Design review of a minibinder against a Fibrisoma response regulator receiver protein

The starting design was an 83-residue minibinder that laid two helices, joined by an acidic loop, against a response regulator receiver protein from Fibrisoma. Every structure and outcome described here was computed, and none was measured.

Target sequence: MTSVPLVWVVDDDPDDQLIMAMAISQIAPAVRVNYFKDGLDVLTHLSQRPLYPRLIILDLNMPGKNGFETLNEIRNMPATHQLPVIIFTTSTHQQDRDRSILLGANAFYSKPGDYDQILLIMKEIADKWQLSGTAH

Starting design: QLPALDDDAIREITRGLLADFQRLVAANNAYYAAADDDDDDDDDDDGVNVNALLQALMKQFRAEENPIIRYLFQRRRLRRRRR

Folding the sequences together gives this model.
């Protein structure tokens, strides 16, 4: 364990950002999280050579530059083309899942209707991308 | 047992929490924009620690009956119905 994992959460809905923040604080409390409300802001920050996140959690339905466009541009930037990006969105359409995977998303999750399911999803994400030093 | 918080009290508490959260997020984003020219990764984490704030808040509602979370999901359901 050398550095604190950094995660970016991109979602224009402040309620959903807060719900995600609460879940992360319970499941992966050591993670540092940055929050963005649109894809253009994310891309602008990435272009400035920041400390890159271990994982970006990206919503699809955002005004302006949506999640598909944002994912596509992340995959087209040489510095970030392999950066893990997962989709976490209200959409349940198979077409959105298929398109996300085709564009290079590492996983796709539909936002569930209750908090316990968000905690289960966040635990799976934390395990997969090593976001905490939790014992097994 | 939770005190008898009415819907108006829960709404006001949630509004304040969201405002504080958004303020911390905006401050954190502004910090990274101002420091983009210094790419030297030092041991000092100057970003706003949103997780610490939320950990303290979530400890107050250890029970599965967090009224703020319940209210946030209720709001999300109502927004989806209006669309």

The binder's first helix set Leu17, Leu18 and Phe21 against the target surface around Leu18, and made hydrogen bonds along the strand from Arg32 to Tyr35. Its second helix covered target Ile19, Met22 and Tyr115, then brought arginines to target Asp13, Asp15 and Asp16. All replacements were in the binder, and each candidate was compared with the incumbent, the best design up to that point.

The first candidate was Leu54Val/Leu72Val. Leu54 had rested on target Ala21, and Leu72 on target Asp15, Leu18 and Ile19. It underperformed in silico. Val54 added target Met22 and Ser25, but Val72 no longer reached target Leu18. Valine is shorter and less suited to helices than leucine, and either property could have mattered.

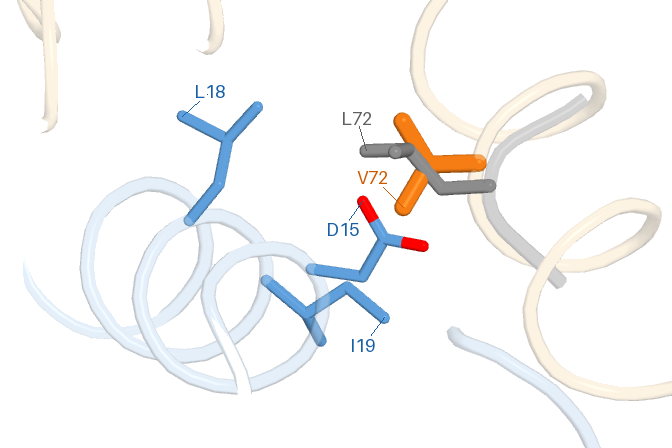
Leu72Val beside target Asp15, Leu18 and Ile19, with the old side chain gray, the new one orange and target residues blue. Each close-up shows one of several predicted models, with close polar atoms joined by dashes; only those that persist from model to model count as bonds in the text.

Phe21His/Asn28Tyr changed a ring lying against target Gln17, Leu18, Ala21 and Tyr35, and an amide hydrogen-bonded to target Asn34. The candidate was a far poorer predicted binder, with no reliable placement on the target. A more polar ring may have suited that largely nonpolar patch badly, though the bulky tyrosine could also have contributed.

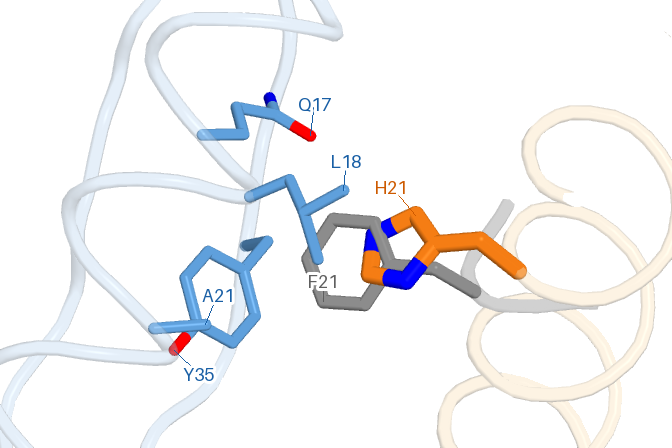
Phe21His laid onto the earlier design's pose, near target Gln17, Leu18, Ala21 and Tyr35.

In Asp36Glu/Leu72Phe, the loop aspartate had only grazed target Gln48, while the leucine had sat on target Asp15, Leu18 and Ile19. This came out far behind in the prediction, and its pose was uncertain. Crowding at position 72 seemed likelier than harm from the mild loop change.

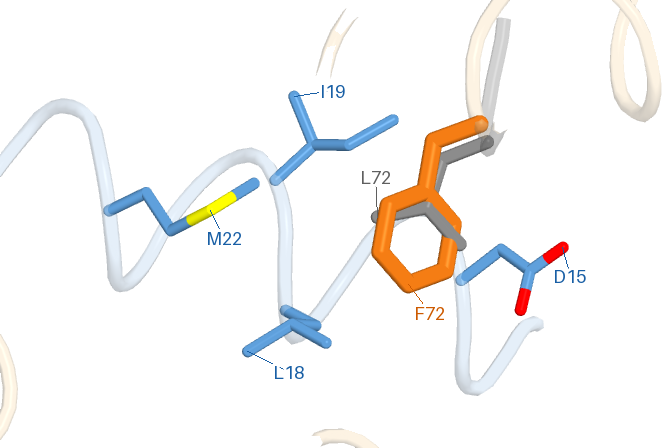
Leu72Phe with target Asp15, Leu18, Ile19 and Met22.

Phe21Val/Leu72Phe altered the residues that met target Leu18 from each helix. It was expected to be a much weaker binder, and no dependable pose emerged. Valine may have left a gap where the ring had been, but its effect could not be separated from that of Phe72.

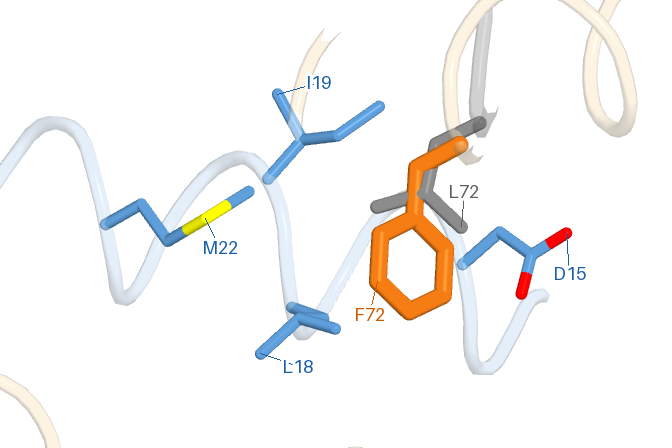
Leu72Phe among target Asp15, Leu18, Ile19 and Met22.

Next came Gln22Leu/Ile69Leu. Gln22 had brushed target Pro14, and Ile69 had lain against target Met22 and Tyr115. The prediction was essentially unchanged, and the incumbent stayed. Leu22 settled on Pro14, Leu69 kept the same partners, and binder Met58 reached target Tyr115. Both positions appeared to tolerate leucine.

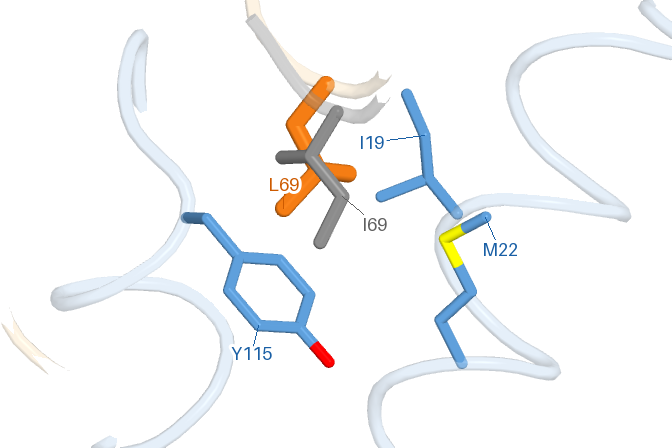
Ile69Leu beside target Ile19, Met22 and Tyr115.

Leu57Phe/Arg75Leu replaced a leucine without steady target contact and an arginine salt-bridged to target Asp15. The result was a poorer predicted binder. Phe57 also stayed clear of the target, and Leu75 hardly met Asp15. Losing the charge pair probably outweighed new contacts by binder Asn51 and Gln55.

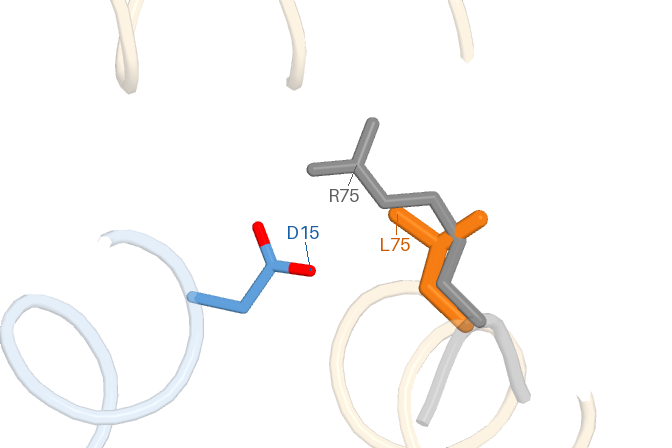
Arg75Leu next to target Asp15.

Phe21Glu/Met58Gln changed the ring over target Leu18 and Ala21, along with the methionine against target Met22 and Gln26. It underperformed heavily in silico and could not be placed with confidence. Burying a charge and an amide against mostly nonpolar surface would be costly, which may explain the result.

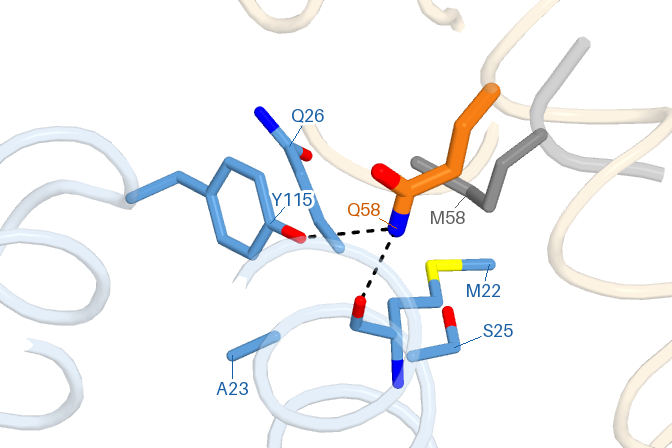
Met58Gln near target Met22, Ser25, Gln26 and Tyr115.

In Leu18Phe/Phe73Trp, binder Leu18 had touched target Pro14 and Leu18, while Phe73 had covered target Ile19, Gly113, Asp114, Tyr115 and Ile118. The prediction put this candidate far behind, without a trustworthy pose. Both side chains grew, and either may have exceeded the available space.

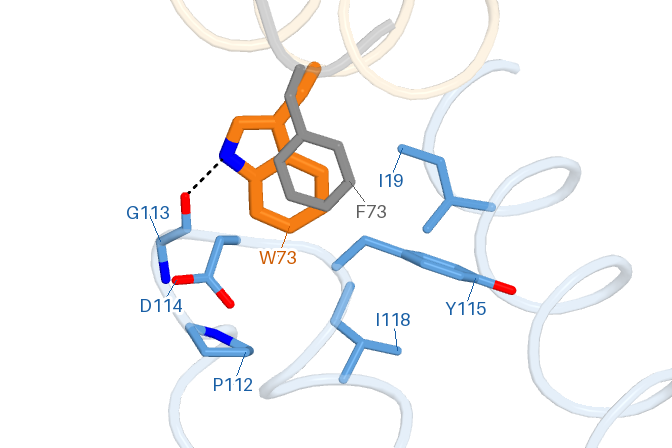
Phe73Trp near target Ile19, Gly113, Asp114, Tyr115 and Ile118.

Phe73Pro/Arg80Ile changed the same phenylalanine and an arginine hydrogen-bonded to the backbone of target Thr90. A much weaker binder was expected, and its position on the target was unresolved. Proline lacks the backbone hydrogen that a helix needs, so it may have distorted this stretch.

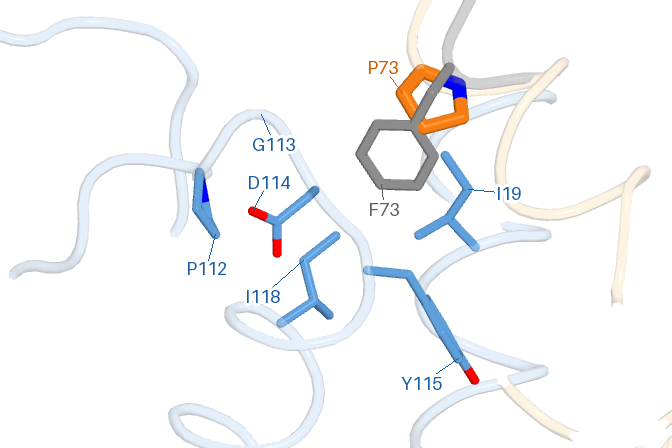
Phe73Pro near target Ile19, Gly113, Asp114, Tyr115 and Ile118.

Val25Tyr/Ile69Met involved the valine on target Tyr35 and the isoleucine on target Met22 and Tyr115. It came out behind in the prediction. Both new residues kept those partners, but binder Asn28 lost its hydrogen bond to target Asn34. The larger tyrosine may have nudged the first helix away from the strand.

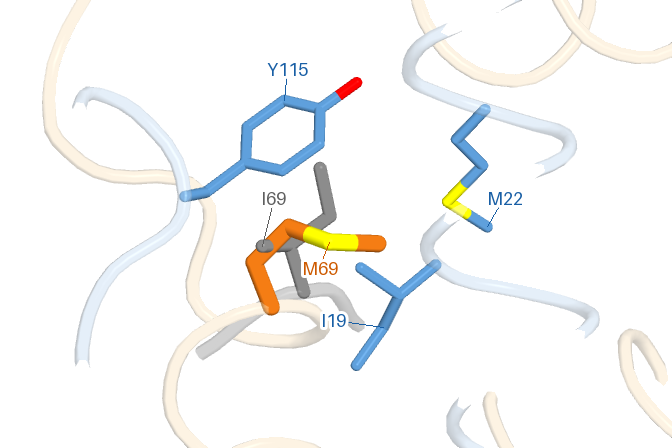
Ile69Met beside target Ile19, Met22 and Tyr115.

Met58Phe was tried alone, at the residue lying against target Met22 and Gln26. It outperformed the incumbent in silico and was carried forward. The ring kept both partners, although binder Asn51 lost its hydrogen bond to the backbone of target Val31. A broad, rigid side chain probably covered this surface better than flexible methionine.

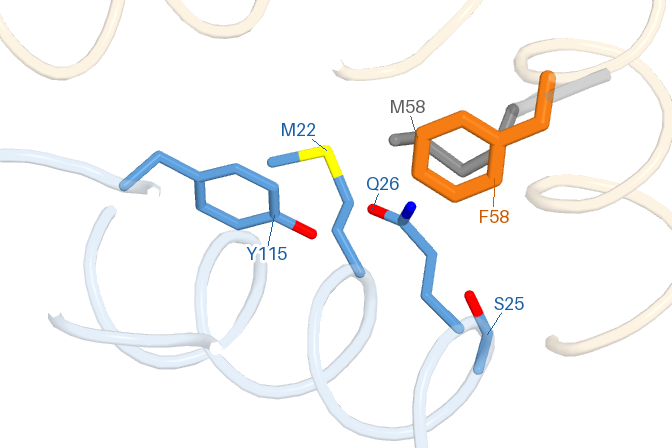
Met58Phe with target Met22, Ser25, Gln26 and Tyr115.

Asp37Phe/Glu65Arg changed two acidic residues, neither in steady contact with the target. This was a better predicted binder and became the incumbent. Phe37 made no steady contact, and Arg65 only skimmed target Gln26. Elsewhere, binder Asn51 regained its bond and Gln55 engaged target Pro29, while binder Gln22 and Leu54 lost packing. Reduced negative charge may have helped near an acidic target patch, but the contacts gave no clear explanation.

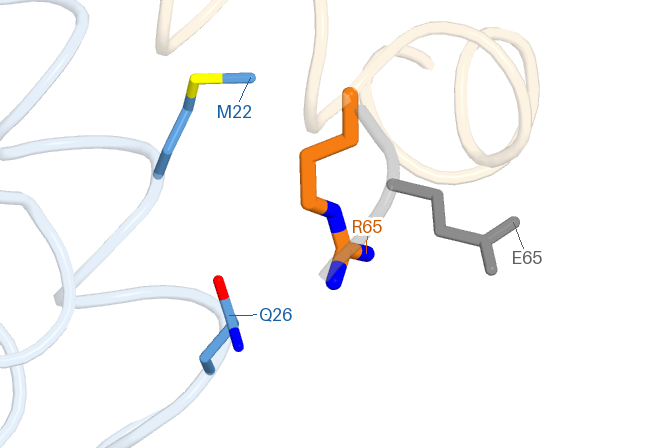
Glu65Arg near target Met22 and Gln26, with the old binder laid onto the new pose.

Phe58Met/Leu72Phe followed. Phe58 by then spanned target Leu18, Ala21, Met22 and Ser25, and Leu72 still met target Asp15, Leu18 and Ile19. The candidate fell far behind in the prediction. Met58 held only Met22, while Phe72 added Met22 to its partners. Undoing the earlier gain probably cost something, and Phe72 had now appeared in three large setbacks, though never alone.

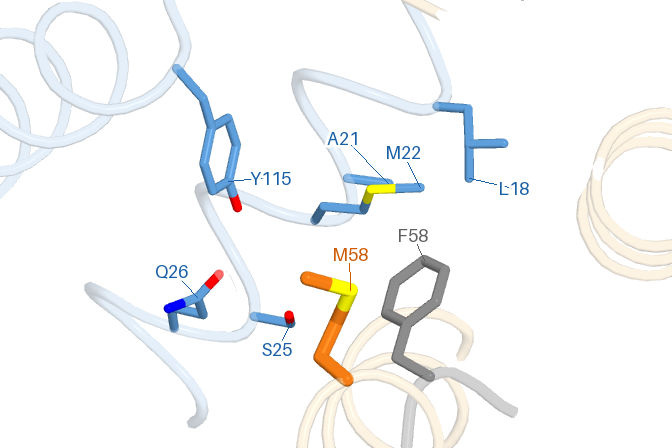
Phe58Met among target Leu18, Ala21, Met22, Ser25, Gln26 and Tyr115.

Tyr32Phe/Arg80Ile replaced a tyrosine that hydrogen-bonded to and leaned on target Arg32, and an arginine resting on target Thr90. It was expected to be a weaker binder. Phe32, lacking the hydroxyl, lay against target Asn34 instead, Ile80 made no steady contact, and binder Gln55 let go of target Pro29. Either polar side chain may have been missed.

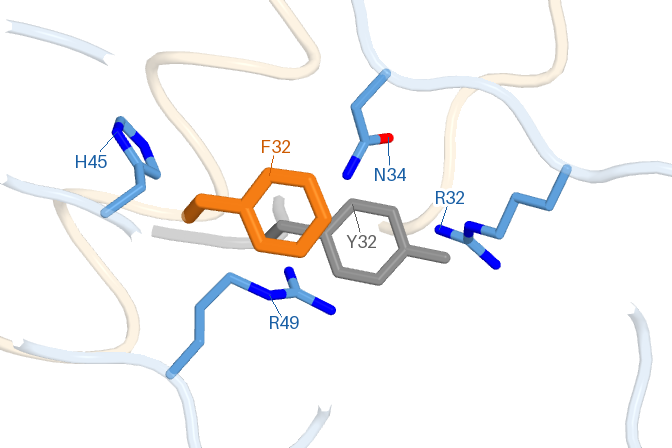
Tyr32Phe near target Arg32, Asn34, His45 and Arg49.

In Val48Asn/Phe73Leu, the valine had no steady partner, and the phenylalanine covered target Ile19, Gly113, Asp114, Tyr115 and Ile118. The pair came out ahead in the prediction, and both replacements were kept. Asn48 hydrogen-bonded to target Arg32, Leu73 retained Ile19, Asp114 and Tyr115, and binder Gln22 and Arg65 settled onto target Pro14 and Gln26 respectively. The new bond, an easier fit for leucine, or both could have been responsible.

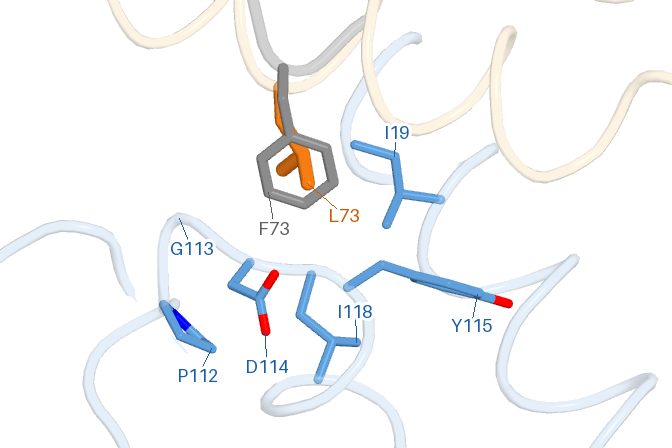
Phe73Leu near target Ile19, Gly113, Asp114, Tyr115 and Ile118.

Gln55Asn shortened a residue that lay against target Ser25 and Pro29 and hydrogen-bonded to both. It performed about equally in silico and was not adopted. Asn55 kept the hydrogen bonds and gave up the packing, suggesting that the amide mattered more than the extra length.

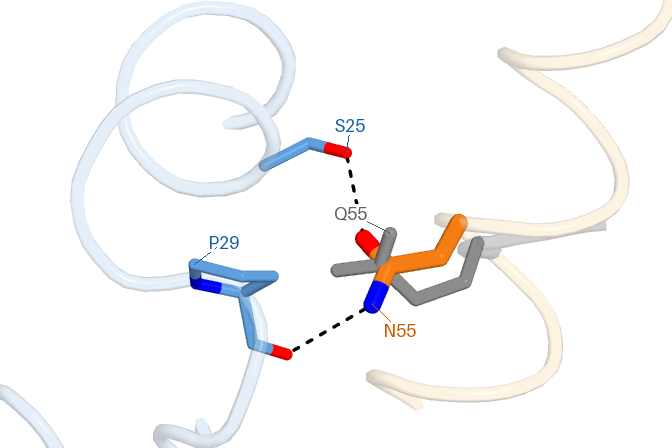
Gln55Asn beside target Ser25 and Pro29.

Phe21Trp/Asp36Ser changed the ring against target Gln17, Leu18, Ala21 and Tyr35, plus a loop residue without a steady partner. It was a far poorer predicted binder. Trp21 kept those contacts and added a hydrogen bond to Gln17, while Ser36 stayed clear. However, binder Asn51 lost its packing on target Arg32, and Gln55 released target Ser25. The larger ring may have shifted how the helices sat.

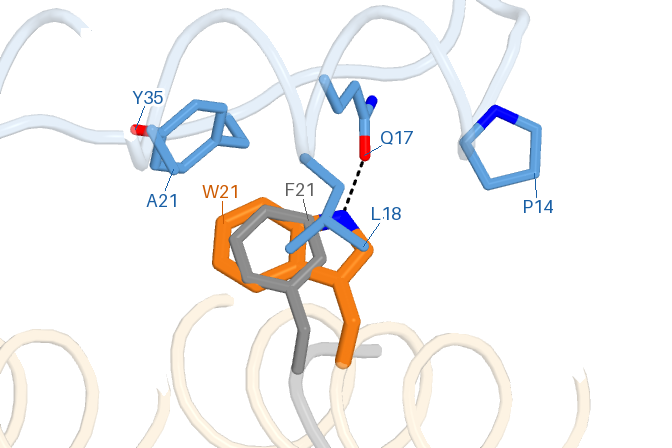
Phe21Trp among target Pro14, Gln17, Leu18, Ala21 and Tyr35.

Asp41Glu/Asn51Gln lengthened an aspartate that grazed target Leu51 and an asparagine that rested on target Arg32 and bonded to the backbone of target Val33. It underperformed in silico. Glu41 had no steady contact, and Gln51 moved to target Ser25. Binder Leu54 gained packing, but Gln55 lost its hydrogen bonds. The longer amide seemed to have unsettled this polar network.

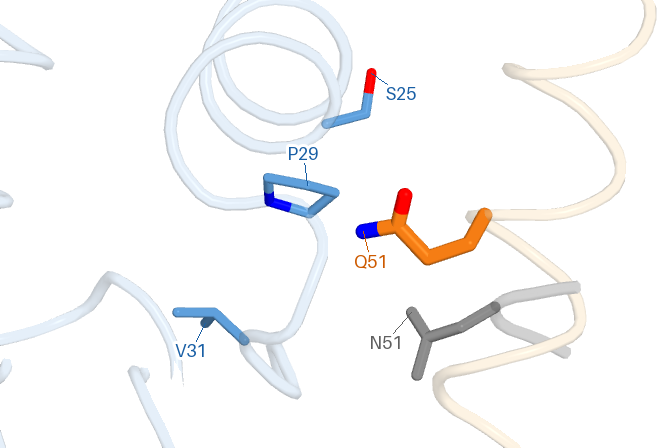
Asn51Gln near target Ser25, Pro29 and Val31, with the old binder laid onto the new pose.

The best design overall carried Asp37Phe/Val48Asn/Met58Phe/Glu65Arg/Phe73Leu. It was expected to be a much stronger binder than the start, and its interface was modelled with confidence.

Final design: QLPALDDDAIREITRGLLADFQRLVAANNAYYAAADFDDDDDDDDDGNNVNALLQALFKQFRAERNPIIRYLLQRRRLRRRRR

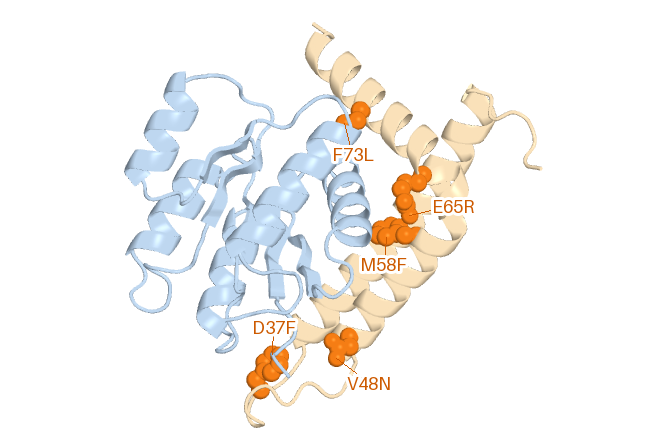
The final complex, with the target pale blue, the binder pale orange and side chains that differ from the start as orange spheres.

For this target, the predictions favored closely fitted nonpolar side chains over target Leu18, Ile19, Ala21, Met22 and Tyr115. On the binder, that meant phenylalanine at 21 and 58, leucine at 18, 72 and 73, and isoleucine or leucine at 69. Only the gain at 58 was traced to a single replacement. Around this core, they favored binder Asn28, Asn29, Tyr32, Asn48 and Asn51 along the target strand from Arg32 to Tyr35, an amide at 55 for target Ser25 and Pro29, and Arg65 near target Gln26. Binder Arg75, Arg76 and Arg79 supplied the positive charge for target Asp13, Asp15 and Asp16.

The changes to avoid, all inferred from paired replacements, were histidine, valine, glutamate or tryptophan at binder position 21, valine or phenylalanine at 72, tryptophan or proline at 73, glutamine at 51, and loss of the Tyr32 hydroxyl or the Arg75 charge. Extra contacts from a larger side chain did not reliably improve predicted binding.